# Designing a nanobody against a Chryseobacterium lipocalin-like protein

The target is a lipocalin-like domain-containing protein from Chryseobacterium, possibly a single domain of it.

Target sequence: MKKIIIASAISILSLSTLSSCSSSDDTPIEQNKFEDSQYIKSQMIGHWEFWGHKSPGYWVYNGDVDKSTFDFDNDSNYQSKNAMGQIQKGTYIIIGATKTDNPVLYLSYKEGDKTKMRTIYLKELDGNKAVIYESGFDVRYDKK

Starting nanobody, numbered sequentially along the chain: EVQLVESGGGLVQAGGSLRLSCVASGIGSLSKFLAWYRQPPGNERDWVATIFGKVKLYADSVKGRFTVSRDNAKNTLYLQMNSLEPEDTATYYCWDVRKEIWGQGTLVTVSS

In silico complex, binder last:
Amino acid sequence: MKKIIIASAISILSLSTLSSCSSSDDTPIEQNKFEDSQYIKSQMIGHWEFWGHKSPGYWVYNGDVDKSTFDFDNDSNYQSKNAMGQIQKGTYIIIGATKTDNPVLYLSYKEGDKTKMRTIYLKELDGNKAVIYESGFDVRYDKK
Amino acid sequence: EVQLVESGGGLVQAGGSLRLSCVASGIGSLSKFLAWYRQPPGNERDWVATIFGKVKLYADSVKGRFTVSRDNAKNTLYLQMNSLEPEDTATYYCWDVRKEIWGQGTLVTVSS
Repeated sequence: MKKIIIASAISILSLSTLSSCSSSDDTPIEQNKFEDSQYIKSQMIGHWEFWGHKSPGYWVYNGDVDKSTFDFDNDSNYQSKNAMGQIQKGTYIIIGATKTDNPVLYLSYKEGDKTKMRTIYLKELDGNKAVIYESGFDVRYDKK
Repeated sequence: EVQLVESGGGLVQAGGSLRLSCVASGIGSLSKFLAWYRQPPGNERDWVATIFGKVKLYADSVKGRFTVSRDNAKNTLYLQMNSLEPEDTATYYCWDVRKEIWGQGTLVTVSS
């Protein structure tokens, strides 16, 4: 699984400043494809199933019990299903990475006549696997 | 530690306008990912508007009347509120989404 390169300004920025060593100048800075929200969208479109979560020091598989899902479509609509089977539908936008910040899936849904927002940080994305953070722990979803 | 401070609230008649401001106090700055929320008396905090770079999002109840903006040089988030209605009466909070910090709030009262 490929990590989102700029994960909090730690190694990614350092890597970018060092990547010009072979060309013997101090050139920045690979373009980070995760700054491109359209690229991220192209990778997120589809059906995603919960795999597990991160505990200190290891990942815990729980996909046999927790059947949570996400579905993202090309028209900026999403559907999520939580572990209780409750369905939530709404729209999303993608905010690309910056030098210091991971990309965000910014979800919007209705609860009665009120609009609610969800902020989901995308920490890793590798075609068929994603690591996200919304609250509590990092969790992994697999595209199916 | 950074704290957010809202200002510009007050009493205004329906149809009037106010501009709210939010600044970071102490050592620090606002992130690029910012929102306004409001809490009507006796109710939960409701989302009003979000700004990230050029992206601006608004709750349906305020679209066309409120404008969120940011002055990067002054490190200040703004909410321009026009055509105010009594239903806009609330304590308004800025929220720095990246830092996950709230301001202390500024009260807006819209009289009929």

All structures and binding effects described here are computed, not measured.

## The CDR loops near target T98 and Y121

The first candidate is K32->D in the binder's CDR1, where the lysine has no lasting contact with the target. The swap is predicted to improve binding, and D32 enters the working design. The aspartate only grazes target T98, so the gain may owe more to the shorter side chain or reversed charge than to direct contact.

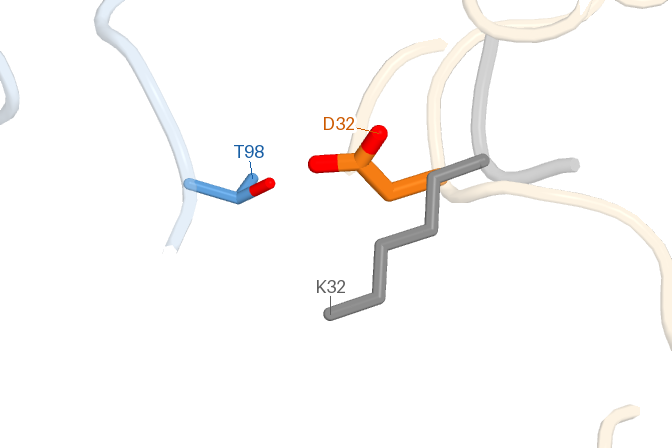
K32->D beside target T98, with the old side chain gray, the new one orange and target residues blue. Throughout, dashed lines are the polar contacts of just the one model drawn; the text goes by what most predictions agree on, which may be fewer bonds.

In CDR3, V97->L replaces a valine that forms a backbone hydrogen bond with target Y121. Predicted affinity decreases, so valine stays. Leucine keeps the bond and rests against target Y106 and T119. These contacts do not explain the loss, though a residue branched close to the backbone, like valine, may support the loop better.

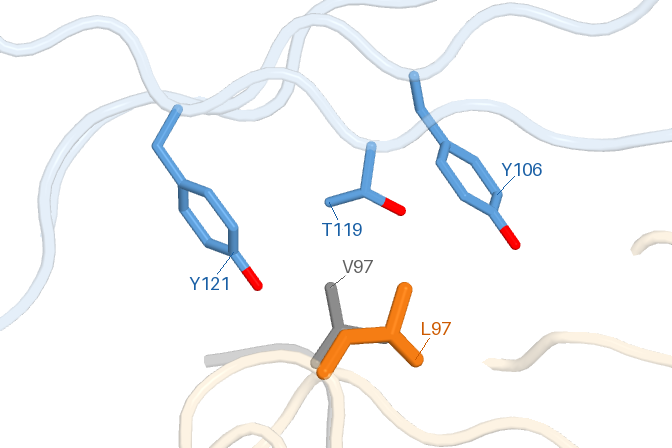
V97->L with target Y106, T119 and Y121.

The next candidate pairs L57->Y in CDR2 with R98->K in CDR3. L57 lightly touches target I93 and Y106, while R98 lies against target D101 and hydrogen-bonds to the backbone of G96 and N102. The calculation strongly disfavors the pair, and neither is kept. No reliable bound arrangement emerges, and the blame cannot be divided from this candidate alone.

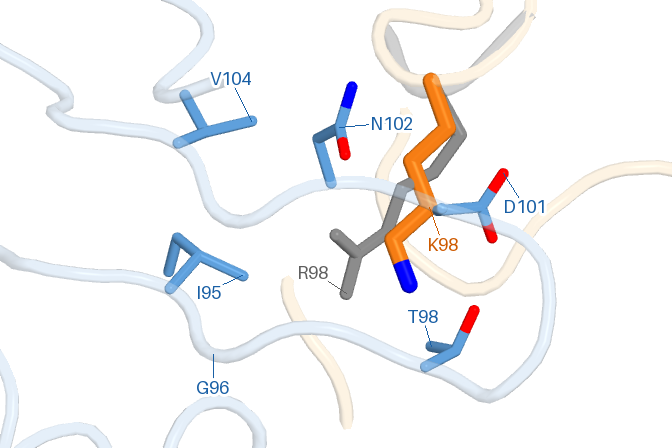
R98->K, overlaid on the earlier design's pose, with target I95, G96, T98, D101, N102 and V104.

E100->R reverses the charge of a CDR3 residue that leans on target Y121. This is expected to help, and R100 joins D32 in the working design. Arginine retains Y121 and also reaches target Y133. Its length and flat, positive tip probably suit these aromatic rings better than a carboxylate does.

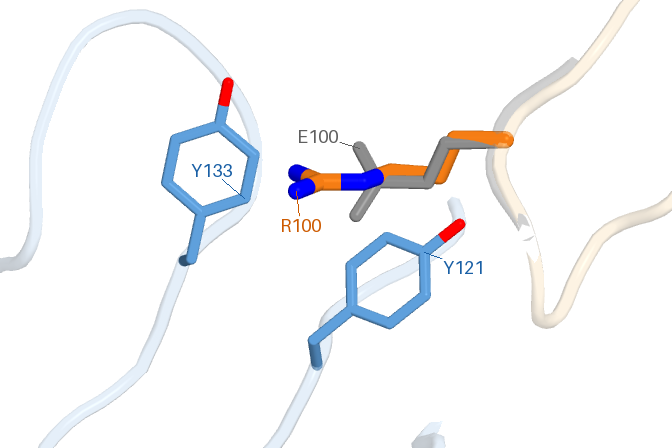
E100->R with target Y121 and Y133.

## The hydrophobic face around target Y106

F33->H in CDR1 comes together with R98->W. The binder's F33 sits against target I95, V104 and Y106, and R98 bonds to the backbone of the target's G96–N102 loop. The pair is predicted to impair binding severely and is dropped. The complex cannot be modelled with any certainty. A more polar ring on a greasy patch and the loss of arginine's hydrogen-bond donors are both plausible causes.

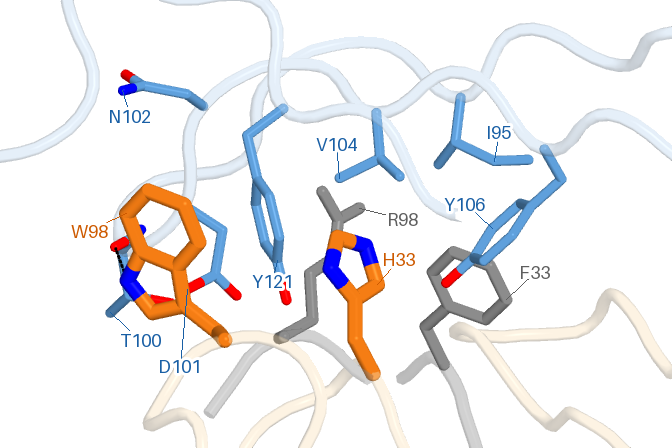
R98->W and F33->H with target I95, T100, D101, N102, V104, Y106 and Y121.

V97->I adds a carbon to the valine whose backbone bonds to target Y121. Predicted affinity is essentially unchanged, and the working design retains valine. Isoleucine preserves the bond and reaches target Y106. It shares valine's branching near the backbone, which may be why it is tolerated where leucine is not.

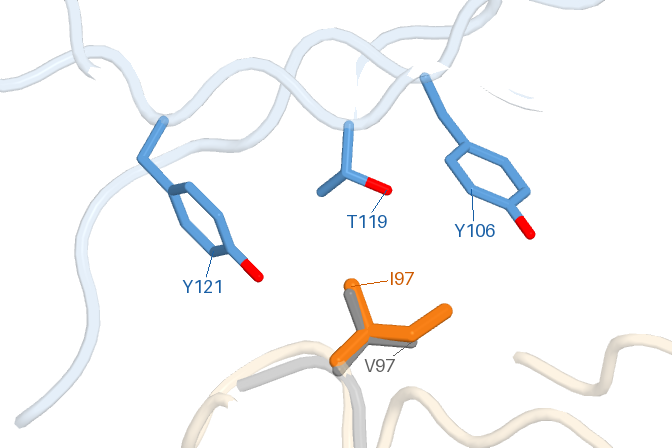
V97->I with target Y106, T119 and Y121.

F33->W and V97->Y enlarge both the residue covering target I95, V104 and Y106 and the one bonded to target Y121. The candidate is far inferior by the score, so both swaps are discarded. It has no dependable bound pose. Crowding is a reasonable guess, but either ring could be responsible.

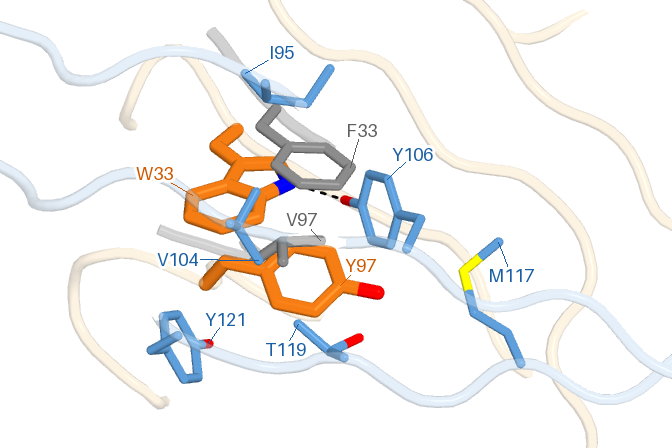
F33->W and V97->Y with target I95, V104, Y106, M117, T119 and Y121.

V55->L in CDR2 is combined with V97->I. V55 has no persistent target contact, and V97 has its backbone bond to target Y121. The calculation favors this pair, and both swaps carry forward. L55 brushes target I93, while I97 again meets Y106 and keeps the bond. Since isoleucine alone makes no clear difference, the gain probably comes from L55 or from the combination, perhaps by extending the nonpolar contact toward I93.

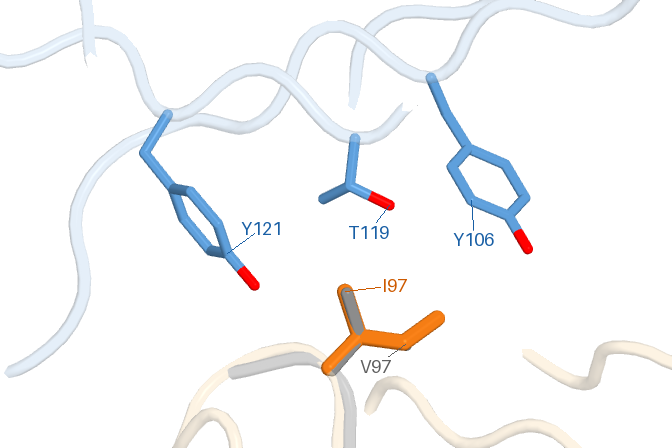
V97->I, one of the paired swaps, with target Y106, T119 and Y121.

Also in CDR2, T50->N and F52->P alter a threonine that touches and hydrogen-bonds to target Y106 and a phenylalanine that covers target I95. Predicted affinity decreases sharply, and both original residues stay. The model finds no convincing placement for this binder. Proline removes a ring and constrains the backbone, and asparagine changes the hydrogen-bond geometry, but their effects are not separated.

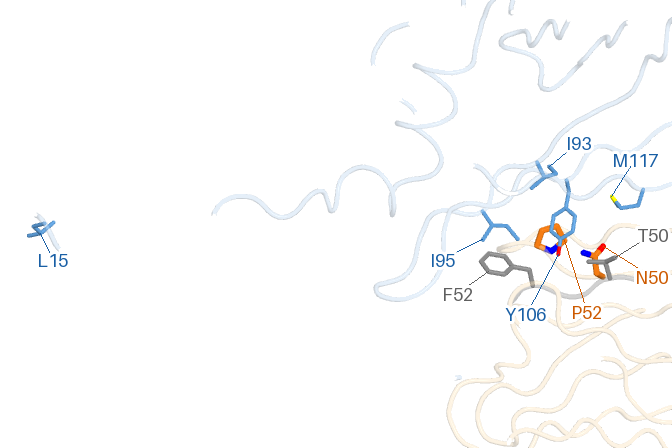
F52->P and T50->N with target L15, I93, I95, Y106 and M117.

## CDR3 and CDR2, from the target's D101 loop to its strands

R98->K on its own replaces the arginine that contacts target D101 and bonds to the backbone of G96 and N102. The swap is expected to hurt and is not adopted. Lysine forms a salt bridge with D101, and binder R100 gains a hydrogen bond to target N102. However, position 98 loses its bonds to the target backbone, and binder L57 loses contact with Y106. Positive charge alone seems insufficient, probably because arginine's forked tip can span acceptors that lysine's single amine cannot.

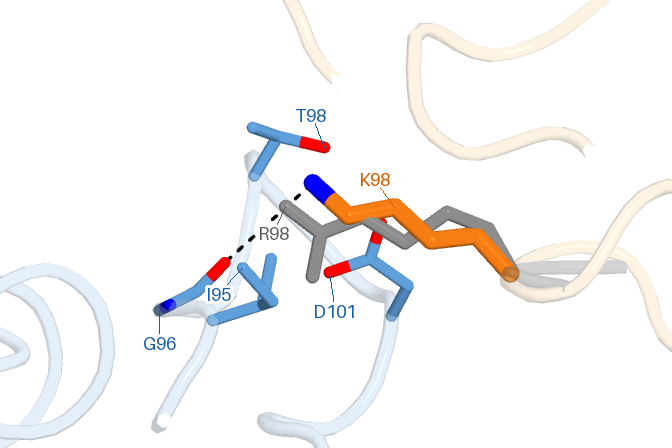
R98->K, with the old binder overlaid on the new pose, near target I95, G96, T98 and D101.

L57->R is paired with W95->F in CDR3. In the working design, L57 rests on target Y106 and W95 just reaches target Y121. The result is inferior by the score, and neither swap is retained. R57 hydrogen-bonds to target S108 instead of touching Y106, and F95 has no stable contact. The new polar bond apparently fails to make up for the lost packing, though either swap may be the cause.

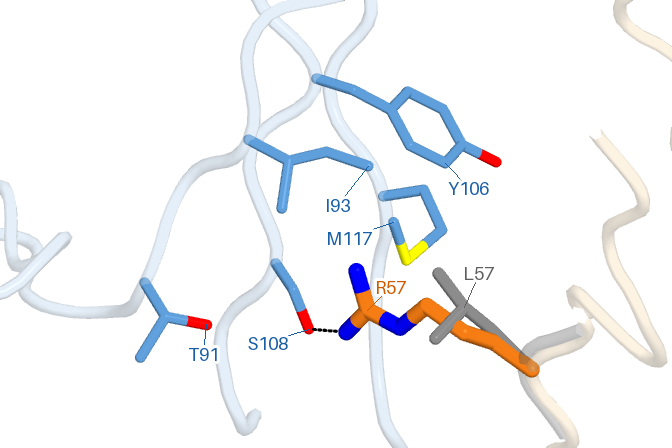
L57->R with target T91, I93, Y106, S108 and M117.

I97->K puts a charge where the binder's isoleucine touches target Y106 and makes the backbone bond to Y121. It is predicted to impair binding greatly, so I97 remains. Lysine keeps both interactions and adds a hydrogen bond to target T119, so the contacts alone do not account for the drop. Partly burying a charge and giving up the branched shape may cost more than that bond returns.

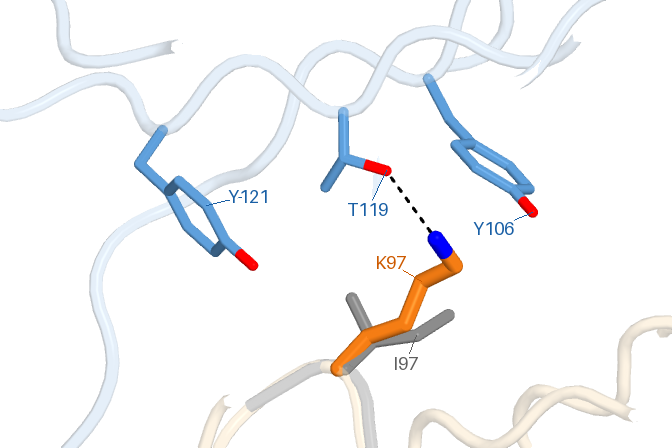
I97->K, with the old binder overlaid on the new pose, near target Y106, T119 and Y121.

F52->Y adds a hydroxyl to the CDR2 ring lying over target I95. The calculation rates the two about equally, and F52 is kept. Tyrosine makes the same contact, suggesting that the ring does the work and the hydroxyl is merely accommodated.

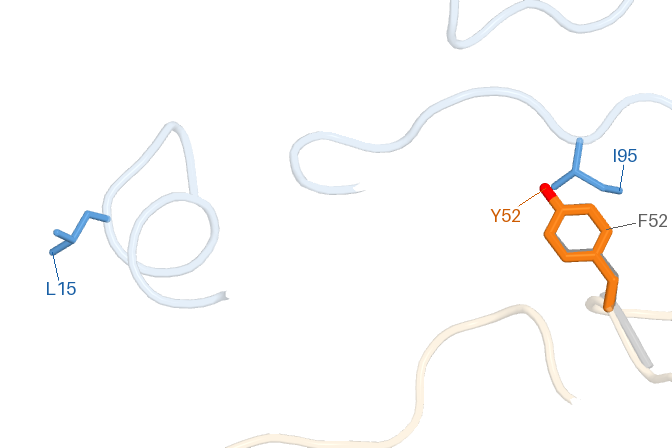
F52->Y with target L15 and I95.

## Side chains around target I95, Y106 and D101

F33->D exchanges the CDR1 ring covering target I95, V104 and Y106 for a small acid. Predicted affinity decreases by a wide margin, and phenylalanine stays. Aspartate makes only glancing contact with I95. Other binder residues pick up contacts (F52 with Y106, L57 with I93, R98 with V104), but these apparently cannot replace a ring on this nonpolar patch, where a carboxylate is poorly suited.

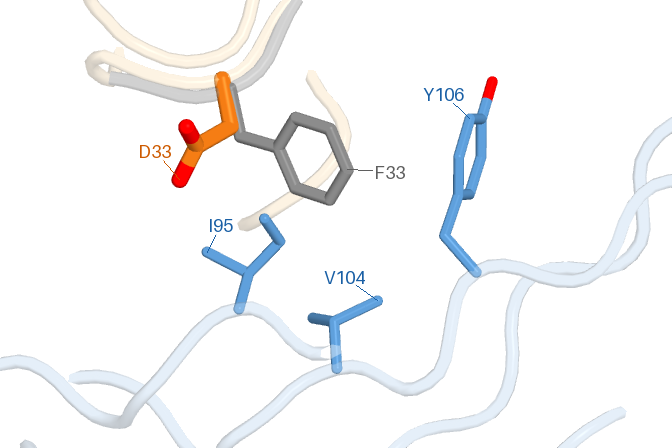
F33->D with target I95, V104 and Y106.

Nearby in CDR1, A35->N lengthens a residue that only skims target Y106. The calculation disfavors it, leaving A35 in place. Asparagine hydrogen-bonds to Y106 and binder I97 gains contact with target Y121, but binder L57 comes away from Y106. The larger polar group may disturb the fit around that tyrosine.

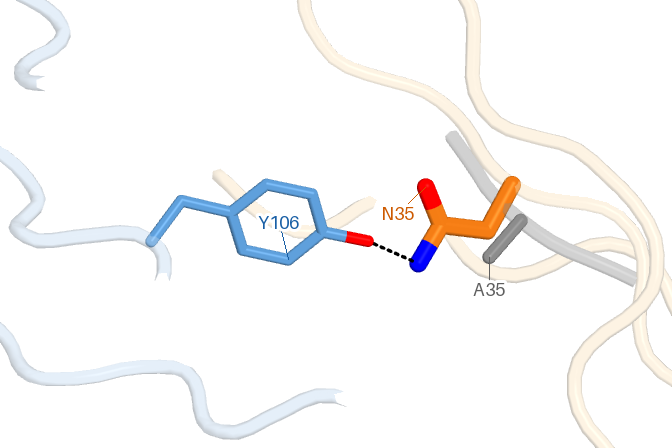
A35->N beside target Y106.

L57->Y, now alone, replaces the CDR2 leucine resting on target Y106. It is expected to hurt binding, and leucine is retained. Tyrosine lies against target I93 instead. Arginine at this position also gives up Y106, which suggests that leucine's size suits the contact and that a neighboring one is a poor substitute.

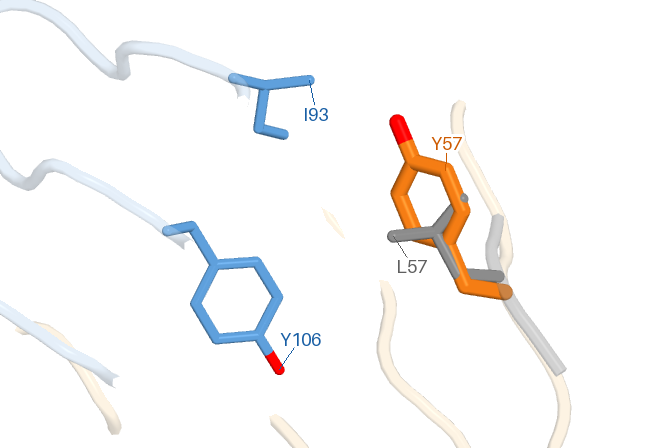
L57->Y with target I93 and Y106.

R98->H shortens the CDR3 residue that touches target D101 and bonds to the backbone of G96 and N102. Predicted affinity decreases, so the working design keeps arginine. Histidine still touches D101 but makes neither backbone bond. Lysine loses the same bonds, supporting the inference that they are arginine's main contribution.

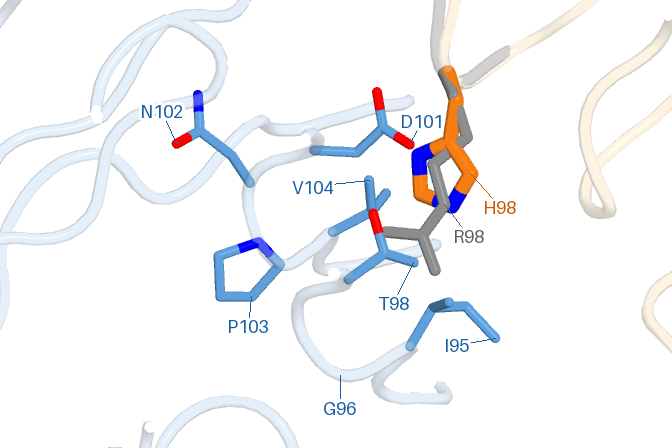
R98->H with target I95, G96, T98, D101, N102, P103 and V104.

## The assembled interface

The best design overall carries K32->D, V55->L, V97->I and E100->R. It is far superior to the starting nanobody by the score, and its interface is predicted with confidence.

Final sequence: EVQLVESGGGLVQAGGSLRLSCVASGIGSLSDFLAWYRQPPGNERDWVATIFGKLKLYADSVKGRFTVSRDNAKNTLYLQMNSLEPEDTATYYCWDIRKRIWGQGTLVTVSS

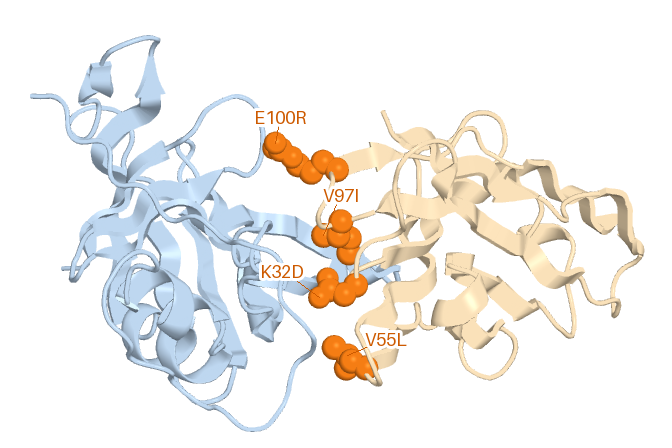
The final complex, with the target pale blue, the binder pale orange and side chains that differ from the start as orange spheres.

## What this target wants from a binder

The predictions favor nonpolar cover over target I95, V104 and Y106. Binder F33 spans this patch, supported by phenylalanine or tyrosine at 52, leucine at 57 and a small alanine at 35. T50 supplies a hydrogen bond to Y106, though it is never varied alone.

In CDR3, they favor valine or isoleucine at 97, whose backbone bonds to target Y121. Arginine is preferred at 98, for the backbone of target G96 and N102, and at 100, against target Y121 and Y133. At the margins, D32 is favored, as is L55 alongside I97, although neither makes much direct contact.

The binder's framework contributes salt bridges from E44, D46 and D60 to target K116, K114 and K110, respectively, and W47 lies against target T115 and M117. These contacts appear in both the starting and final models, but no swap tests them.

The calculations argue against an acid at 33, lysine or leucine at 97, lysine or histidine at 98, and swaps that pull L57 away from target Y106. An added hydrogen bond or salt bridge is no guarantee of higher predicted affinity, especially when it displaces existing packing or bonds to the target's backbone.